Interviewer: A phenylalanine on one of the target's helices sits among several binder side chains, with an aspartate a turn away and a strand alongside. The target is a RidA family protein from Actinomycetes: MIQSISGQTAMSKEGKHEHNGDVAAQLALSIDNIEAVLAEAGMSLSNLVRLNVYTTDVDLLFQHHGVLAGRLGAAGVSPTTTMLGVMRLAIPGQMVELEGTAVA

The starting binder is a nanobody, numbered sequentially rather than by an antibody scheme: EVQLVESGGGLVEAGGSLRLSCVASGLTSGNRRMAWFRQVPGQEREFVSHIRWRSGSTYYADSVKGRFTISRDNAKNAMYLQMNELKPDDTAVYYCAALVLLSETPTRETYELFWGQGTQVTVSS

A model of the two together, with the target as the first chain:
């Protein structure tokens, strides 16, 4: 089974973008949202095979990459990963967005 | 094929010094950032320092600022971390990382992140 995961960002359950100005917290919540999408498909982070990381601040995201590496490491997974520096993301204050592919 | 090979780890007494090296192969672009991260088992991989390869600009985590110095030797394609005044809290596996610009358009920069295998640093009290 192949699950495509549309872009996840630091959105709360209430549909509000959280943690403006805090790339580490946005990254952590974006990963939580990836995990929630996977859980609805009966999967977990351990099923990730591909991950795209979009950021408006490449240096700051790189400095906080340990957040992502820690979560993937705990799940025992090493998806192929591309980081993309972009001028803007869709939501005001948004600094990071994750999209990916999982396979079970 | 990009490979990053760390060396220089070891056991050292508190207050001592070590110099880590990371030699890159298969990587010739100056459009990259290189960094040291460290990790204690059960914790997140923590940023230590990075250097923008072309400009030489450096950044340090607060916990190491004033004690650690990152540097590069462009001719040897090598990055170094001079670690002085080492503390037991500096004990970790130290990883070399390279964030390499693969392609660029007016609206998008695409990077790939490469990691070394790590070198153990142990600081005894």
């Amino acid at each position: 089974m192949i699950q495509s995961i549309s872009g996840q960002t630091a959105m709360s359950k209430e549909g509000k973008h959280e943690h403006n100005g805090d790339v580490a917290a946005q990254l952590a919540l974006s990963i939580d949202n990836i995990e929630a999408v996977l859980a609805e498909a009966g999967m977990s982070l351990s099923n990730l095979v591909r991950l795209n990381v979009y950021t408006t601040d490449v240096d700051l995201l790189f400095q906080h990459h340990g957040v992502l590496a820690g979560r993937l490491g705990a799940a025992g997974v090493s998806p192929t990963t591309t980081m993309l520096g972009v001028m803007r993301l869709a939501i005001p204050g948004q600094m990071v967005e994750l999209e990916g592919t999982a396979v079970a | 094929e990009v490979q990053l090979v760390e060396s220089g780890g070891g056991l050292v007494e508190a207050g001592g010094s070590l110099r880590l090296s990371c030699v890159a192969s298969g990587l010739t672009s100056g459009n990259r950032r290189m960094a040291w991260f460290r990790q204690v088992p059960g914790q997140e991989r923590e940023f230590v320092s990075h250097i923008r390869w072309r400009s030489g600009s450096t950044y340090y985590a607060d916990s190491v600022k004033g004690r650690f110095t990152i540097s590069r030797d462009n001719a040897k394609n090598a990055m170094y971390l001079q670690m002085n005044e080492l503390k037991p809290d500096d004990t970790a596996v130290y990883y070399c990382a390279a964030l390499v610009l693969l392609s660029e358009t007016p609206t998008r920069e695409t990077y790939e992140l490469f990691w070394g295998q790590g070198t153990q640093v142990t600081v005894s009290s």

How do they meet?

Designer: The structures and binding outcomes here all come from computation, not measurement. That phenylalanine is the target's F62, ringed by the binder's R33, A35, F37, A97, L99 and L113. The binder's R33 and R52 form salt bridges with the target's D59, while CDR3 makes backbone hydrogen bonds to the target's strand at M83 and G85.

Interviewer: Each candidate mutates the baseline, the best binder so far. In CDR3, L99 lies against the target's F62 and M83. I'm curious whether L99Y leaves the target bound more firmly.

Designer: No, far less firmly, by prediction. No reliable bound arrangement emerges, so there are no contacts to read. The larger ring may not fit these surroundings.

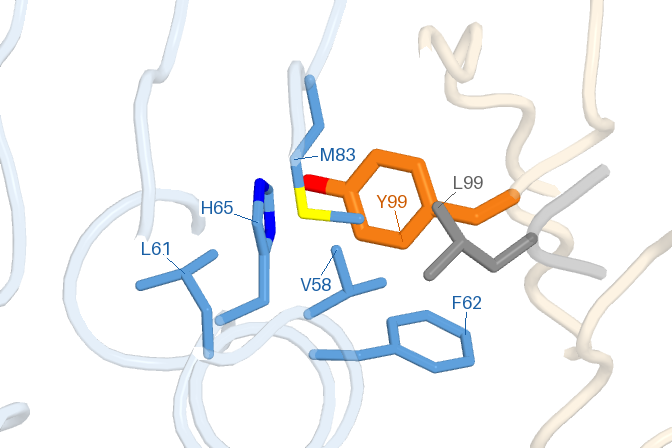
L99Y near the target's V58, L61, F62, H65 and M83, with the old side chain gray, the new one orange and target residues blue. Dashes in these pictures mark polar contacts in a single prediction; the text goes by what most predictions agree on, which may be fewer bonds.

Interviewer: R52, in CDR2, pairs with the target's D59. Does R52Y give better affinity?

Designer: No, predicted affinity is poorer. Tyrosine hydrogen-bonds to D59, but the binder's H50 loses touch with that aspartate, and new contacts elsewhere don't compensate. A neutral hydroxyl is probably a weak substitute for a positive charge.

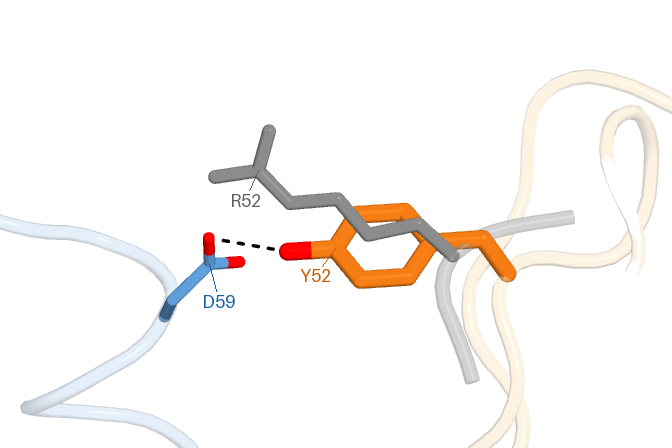
R52Y beside the target's D59.

Interviewer: E109, in CDR3, bonds backbone to backbone with the target's G85. What's E109N likely to do to binding?

Designer: Diminish it, the prediction says. The backbone bond survives and the binder's H50 gains contact with the target's F62, so the contacts don't explain the drop.

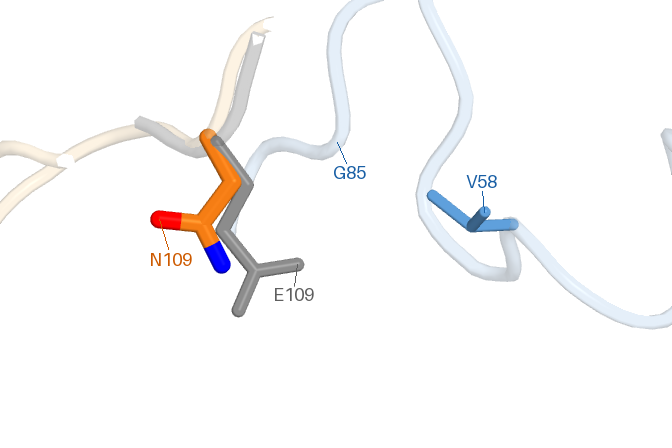
E109N with the target's V58 and G85.

Interviewer: R33, in CDR1, pairs with the target's D59 and rests on F62. Might R33D bind more poorly?

Designer: Yes, poorer binding is expected. Contact with F62 remains, but a negative charge now sits near D59, and the binder's H50 leaves the target's D59 and Q63. Losing the charge attraction probably costs, and repulsion may add to it.

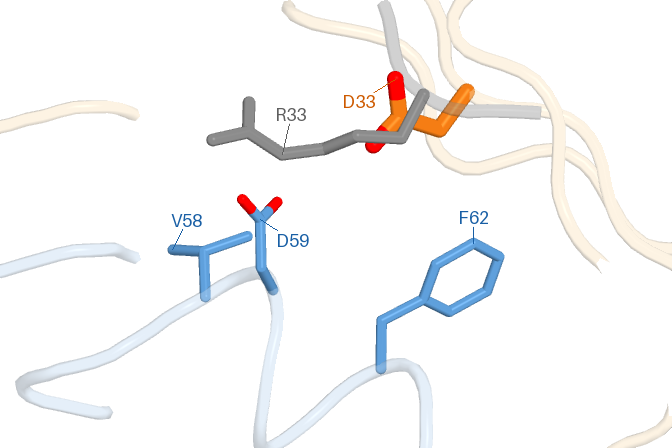
R33D with the target's V58, D59 and F62.

Interviewer: Y111, in CDR3, touches the target's V58 and makes a backbone bond to M83. Does Y111E hold the target more firmly?

Designer: No, it is predicted to hold far less firmly, with no dependable model of the complex. A carboxylate is presumably ill suited to those nonpolar neighbours.

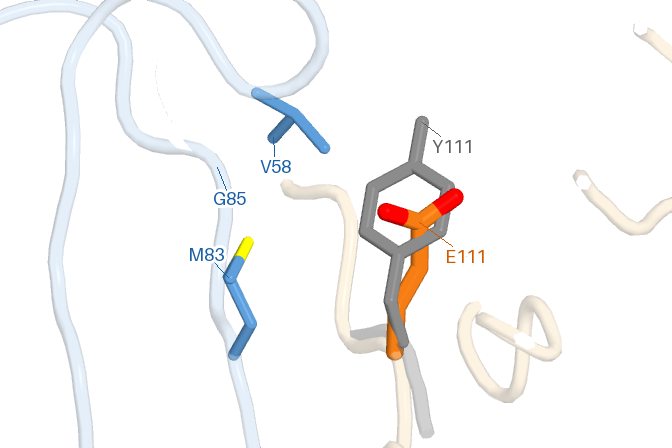
Y111E with the target's V58, M83 and G85.

Interviewer: Starting from that same tyrosine, does Y111L improve affinity?

Designer: No, computed affinity is about equal. Leucine keeps the backbone bond and nestles against the target's V58 and M83, although the binder's R108 comes off the target's L84. Another hydrophobic side chain seems adequate in this setting. The baseline keeps tyrosine.

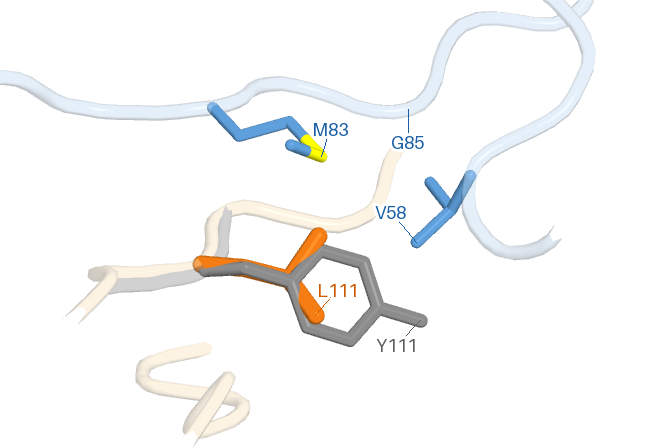
Y111L with the target's V58, M83 and G85.

Interviewer: That R108, also in CDR3, leans on the target's L84. What is R108K likely to do?

Designer: Likely nothing to predicted binding. Lysine lies on L84 too, and the binder's F37 picks up the target's H65. Either long, positive side chain apparently serves, and arginine stays.

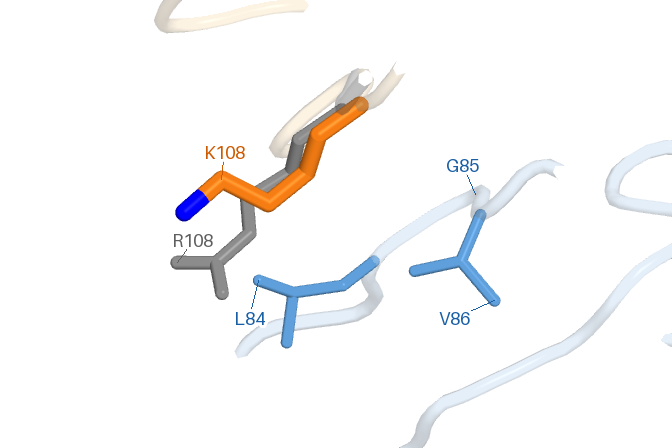
R108K with the target's L84, G85 and V86.

Interviewer: E112, in CDR3, has no consistent contact with the target. Might E112R be expected to bind more poorly?

Designer: No, it should bind better, and it becomes the baseline. Arginine only brushes the target's T81 and T82, while the binder's H50 gains contact with the target's F62. Such light contacts explain little; the charge reversal or an effect on loop shape may be responsible.

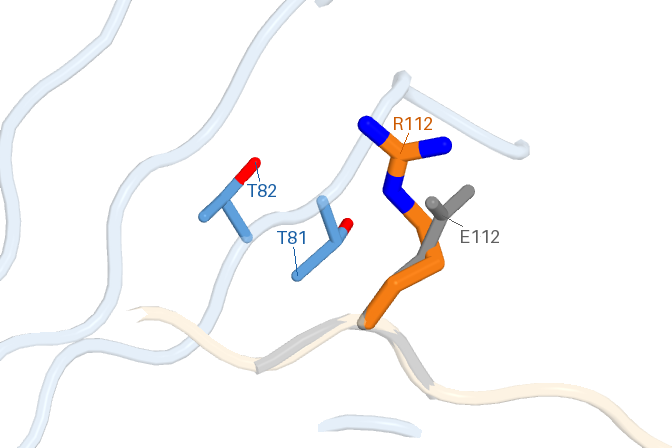
E112R near the target's T81 and T82.

Interviewer: T110, in CDR3, grazes the target's T82, M83 and L84. Does T110G leave the target bound more firmly?

Designer: No, less firmly in the prediction. Glycine still skims M83 and L84, but not T82. Threonine favors extended backbone, so flexible glycine may loosen the stretch that pairs with the target's strand.

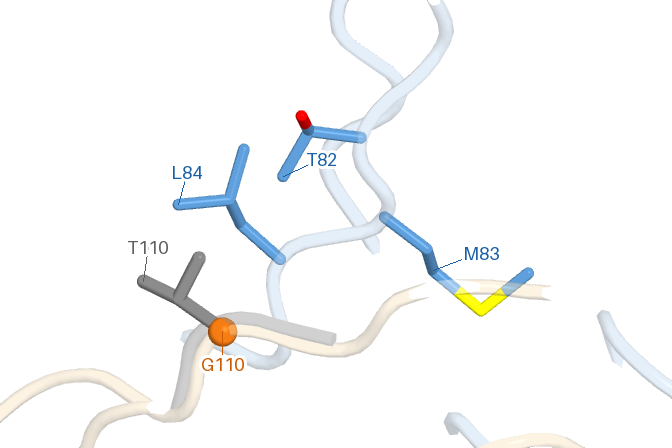
T110G with the target's T82, M83 and L84.

Interviewer: In this baseline, R33 touches the target's V58 and F62 and keeps its salt bridge to D59. Does R33Y give better affinity?

Designer: No, far poorer predicted affinity. Tyrosine touches the same residues and hydrogen-bonds to D59, but the binder's H50 loses the target's D59 and Q63, and the binder's E44 loses the target's G66. Again the missing positive charge probably matters, and the rigid ring may displace its neighbours.

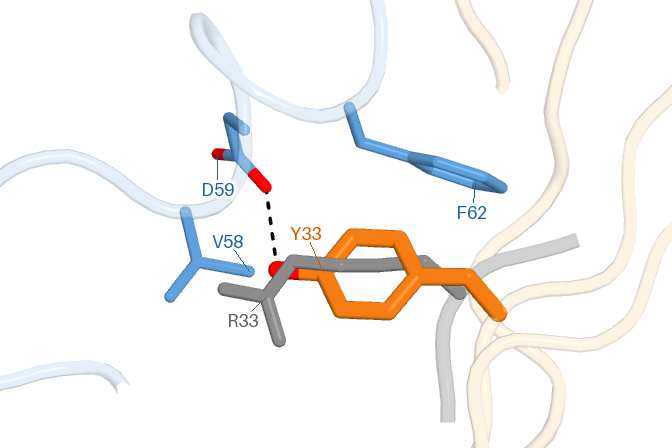
R33Y with the target's V58, D59 and F62.

Interviewer: R112 makes only glancing contact with the target's T81 and T82. What's R112G likely to do?

Designer: Sharply diminish predicted binding. Glycine has no lasting target contact, and the binder's H50 slips off the target's F62. That is a large cost for such modest contacts, so I suspect added flexibility in CDR3, along with the lost charge.

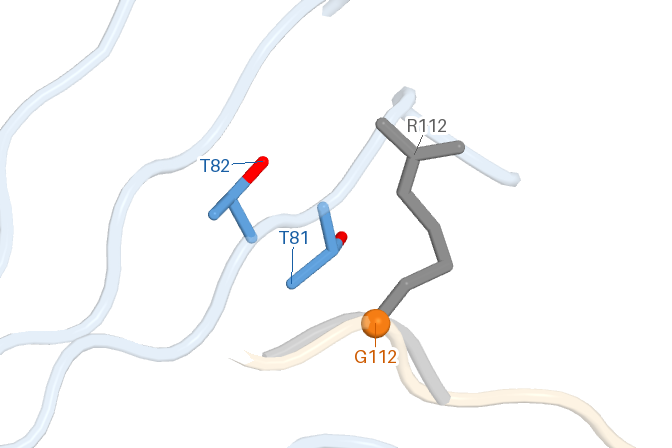
R112G near the target's T81 and T82.

Interviewer: The binder's Y59, in CDR2, lightly touches the target's D59 and Q63. Might Y59Q bind more poorly?

Designer: Yes, poorer binding is expected. Glutamine makes a hydrogen bond to Q63, yet the binder's H50 loses the target's F62. The ring may help position that histidine, and a new hydrogen bond can gain little when water could supply one anyway.

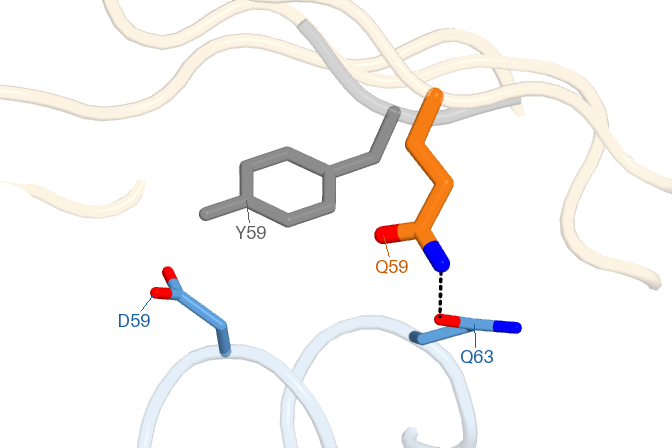
Y59Q with the target's D59 and Q63.

Interviewer: A35, in CDR1, sits against the target's F62. I'm curious whether A35G makes the grip firmer.

Designer: Yes, firmer by prediction, so it joins E112R in the baseline. Glycine scarcely reaches F62. Removing the methyl group may relieve crowding around the ring, though the contacts alone don't show that.

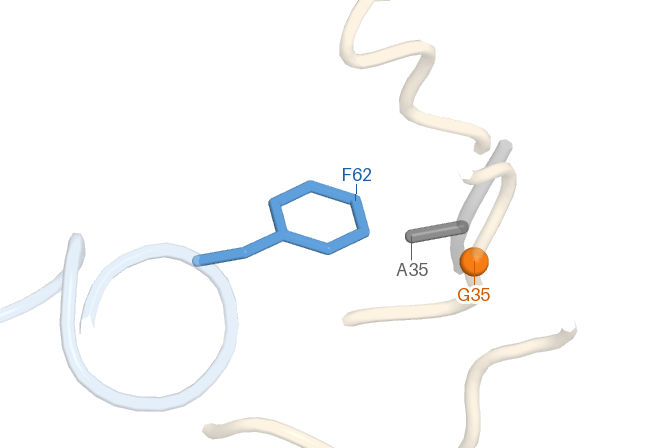
A35G beside the target's F62.

Interviewer: E109 still has its backbone bond to the target's G85. Does E109L give better affinity?

Designer: No, modelled affinity is poorer. As with asparagine, the bond persists and the contacts offer no explanation. Both replacements remove a negative charge, which may matter in some indirect way.

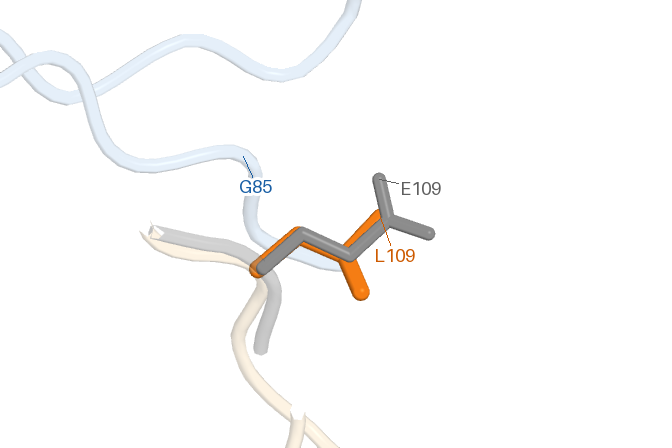
E109L beside the target's G85.

Interviewer: H50, in CDR2, now hydrogen-bonds to the target's D59 and also touches F62 and Q63. What's H50D likely to do?

Designer: Likely diminish binding, as computed. Aspartate keeps F62 and hydrogen-bonds to Q63, and the binder's E44 reaches the target's V67, but contact with D59 is gone. Histidine can donate a hydrogen bond to that carboxylate, whereas another carboxylate would tend to repel it.

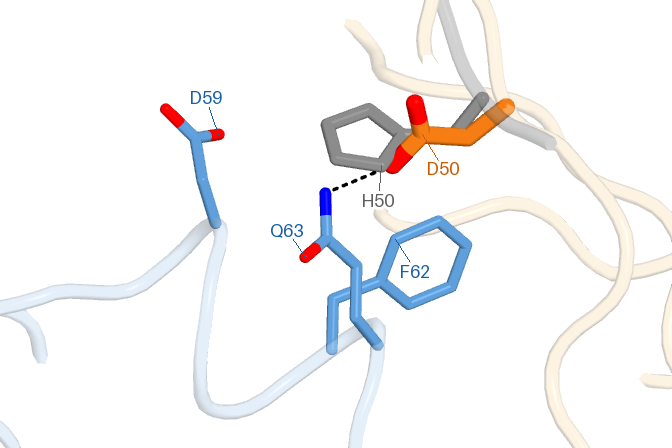
H50D with the target's D59, F62 and Q63.

Interviewer: Y111 now lies against both V58 and M83 of the target, with its backbone bond intact. Might Y111L bind more poorly on this baseline?

Designer: Yes, this time poorer binding is expected. Leucine keeps V58 and the backbone bond but no longer packs against M83, and a new backbone bond from the binder's T107 to the target's M87 doesn't make up for it. Tyrosine seems to fill this space better now, so a neutral swap needn't stay neutral.

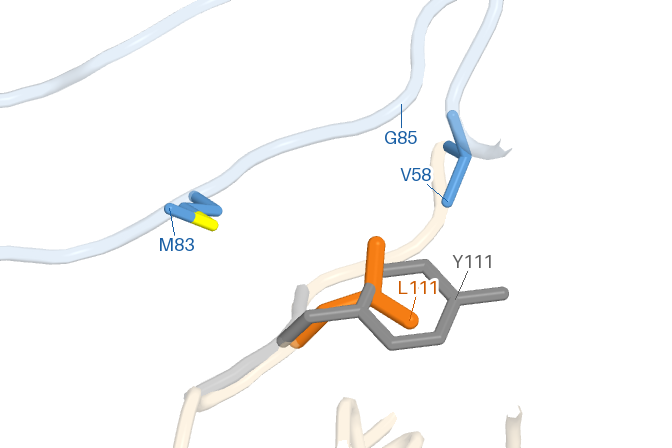
Y111L with the target's V58, M83 and G85.

Interviewer: L99 still touches the target's F62 and M83. With E112R+A35G in place, does L99Y leave the target bound more firmly?

Designer: Yes, more firmly by prediction, and it is kept. Tyrosine spans the target's V58, L61, F62, H65 and M83 and hydrogen-bonds to H65. The binder's Y111 gives up packing on M83, and its L113 gives up F62. The same mutation fared very badly in the starting design. Perhaps A35G makes room around F62, but E112R is also present, and no candidate separates their effects on this tyrosine.

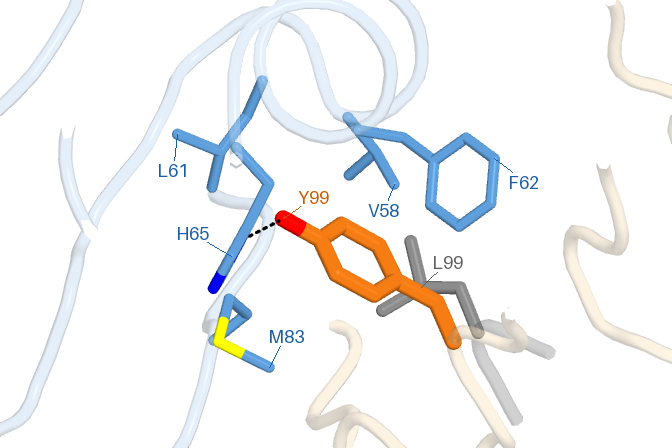
L99Y with the target's V58, L61, F62, H65 and M83.

Interviewer: Which design comes out best overall?

Designer: A35G+L99Y+E112R, which has a confidently modelled interface and is predicted to bind far better than the start. Its sequence is: EVQLVESGGGLVEAGGSLRLSCVASGLTSGNRRMGWFRQVPGQEREFVSHIRWRSGSTYYADSVKGRFTISRDNAKNAMYLQMNELKPDDTAVYYCAAYVLLSETPTRETYRLFWGQGTQVTVSS

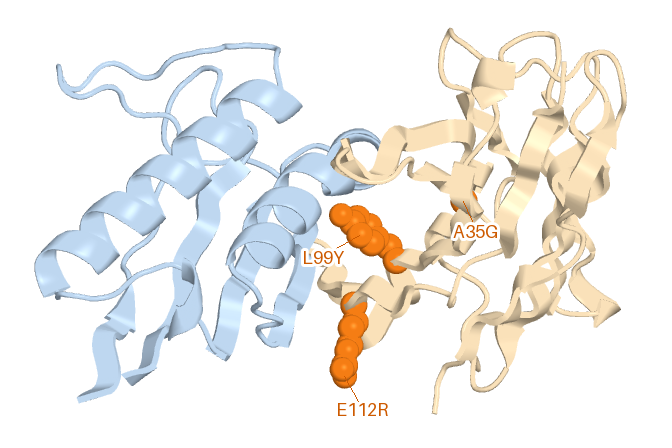
The final complex, with the target pale blue, the binder pale orange and side chains that differ from the start as orange spheres.

Interviewer: So what does this target want from a binder?

Designer: Around the target's F62, the predictions favor a close hydrophobic fit without crowding: glycine at binder position 35, with F37 and A97 against the ring. Tyrosine at 99 reaches between helix and strand and bonds to the target's H65, but it is favored only with G35 and R112 present.

At the target's D59, they favor arginines at binder positions 33 and 52, with histidine at 50 and tyrosine at 59. Avoid acids at 33 or 50, and avoid trading either salt bridge for a tyrosine hydrogen bond.

Along the target's strand, they favor backbone pairing from binder positions 109 and 111, with glutamate at 109 and a large hydrophobic residue, preferably tyrosine, at 111. Arginine is preferred at 112, and lysine matched arginine at 108 in the starting design. Avoid an acid at 111, and avoid glycine at 110 or 112, however little those positions seem to touch.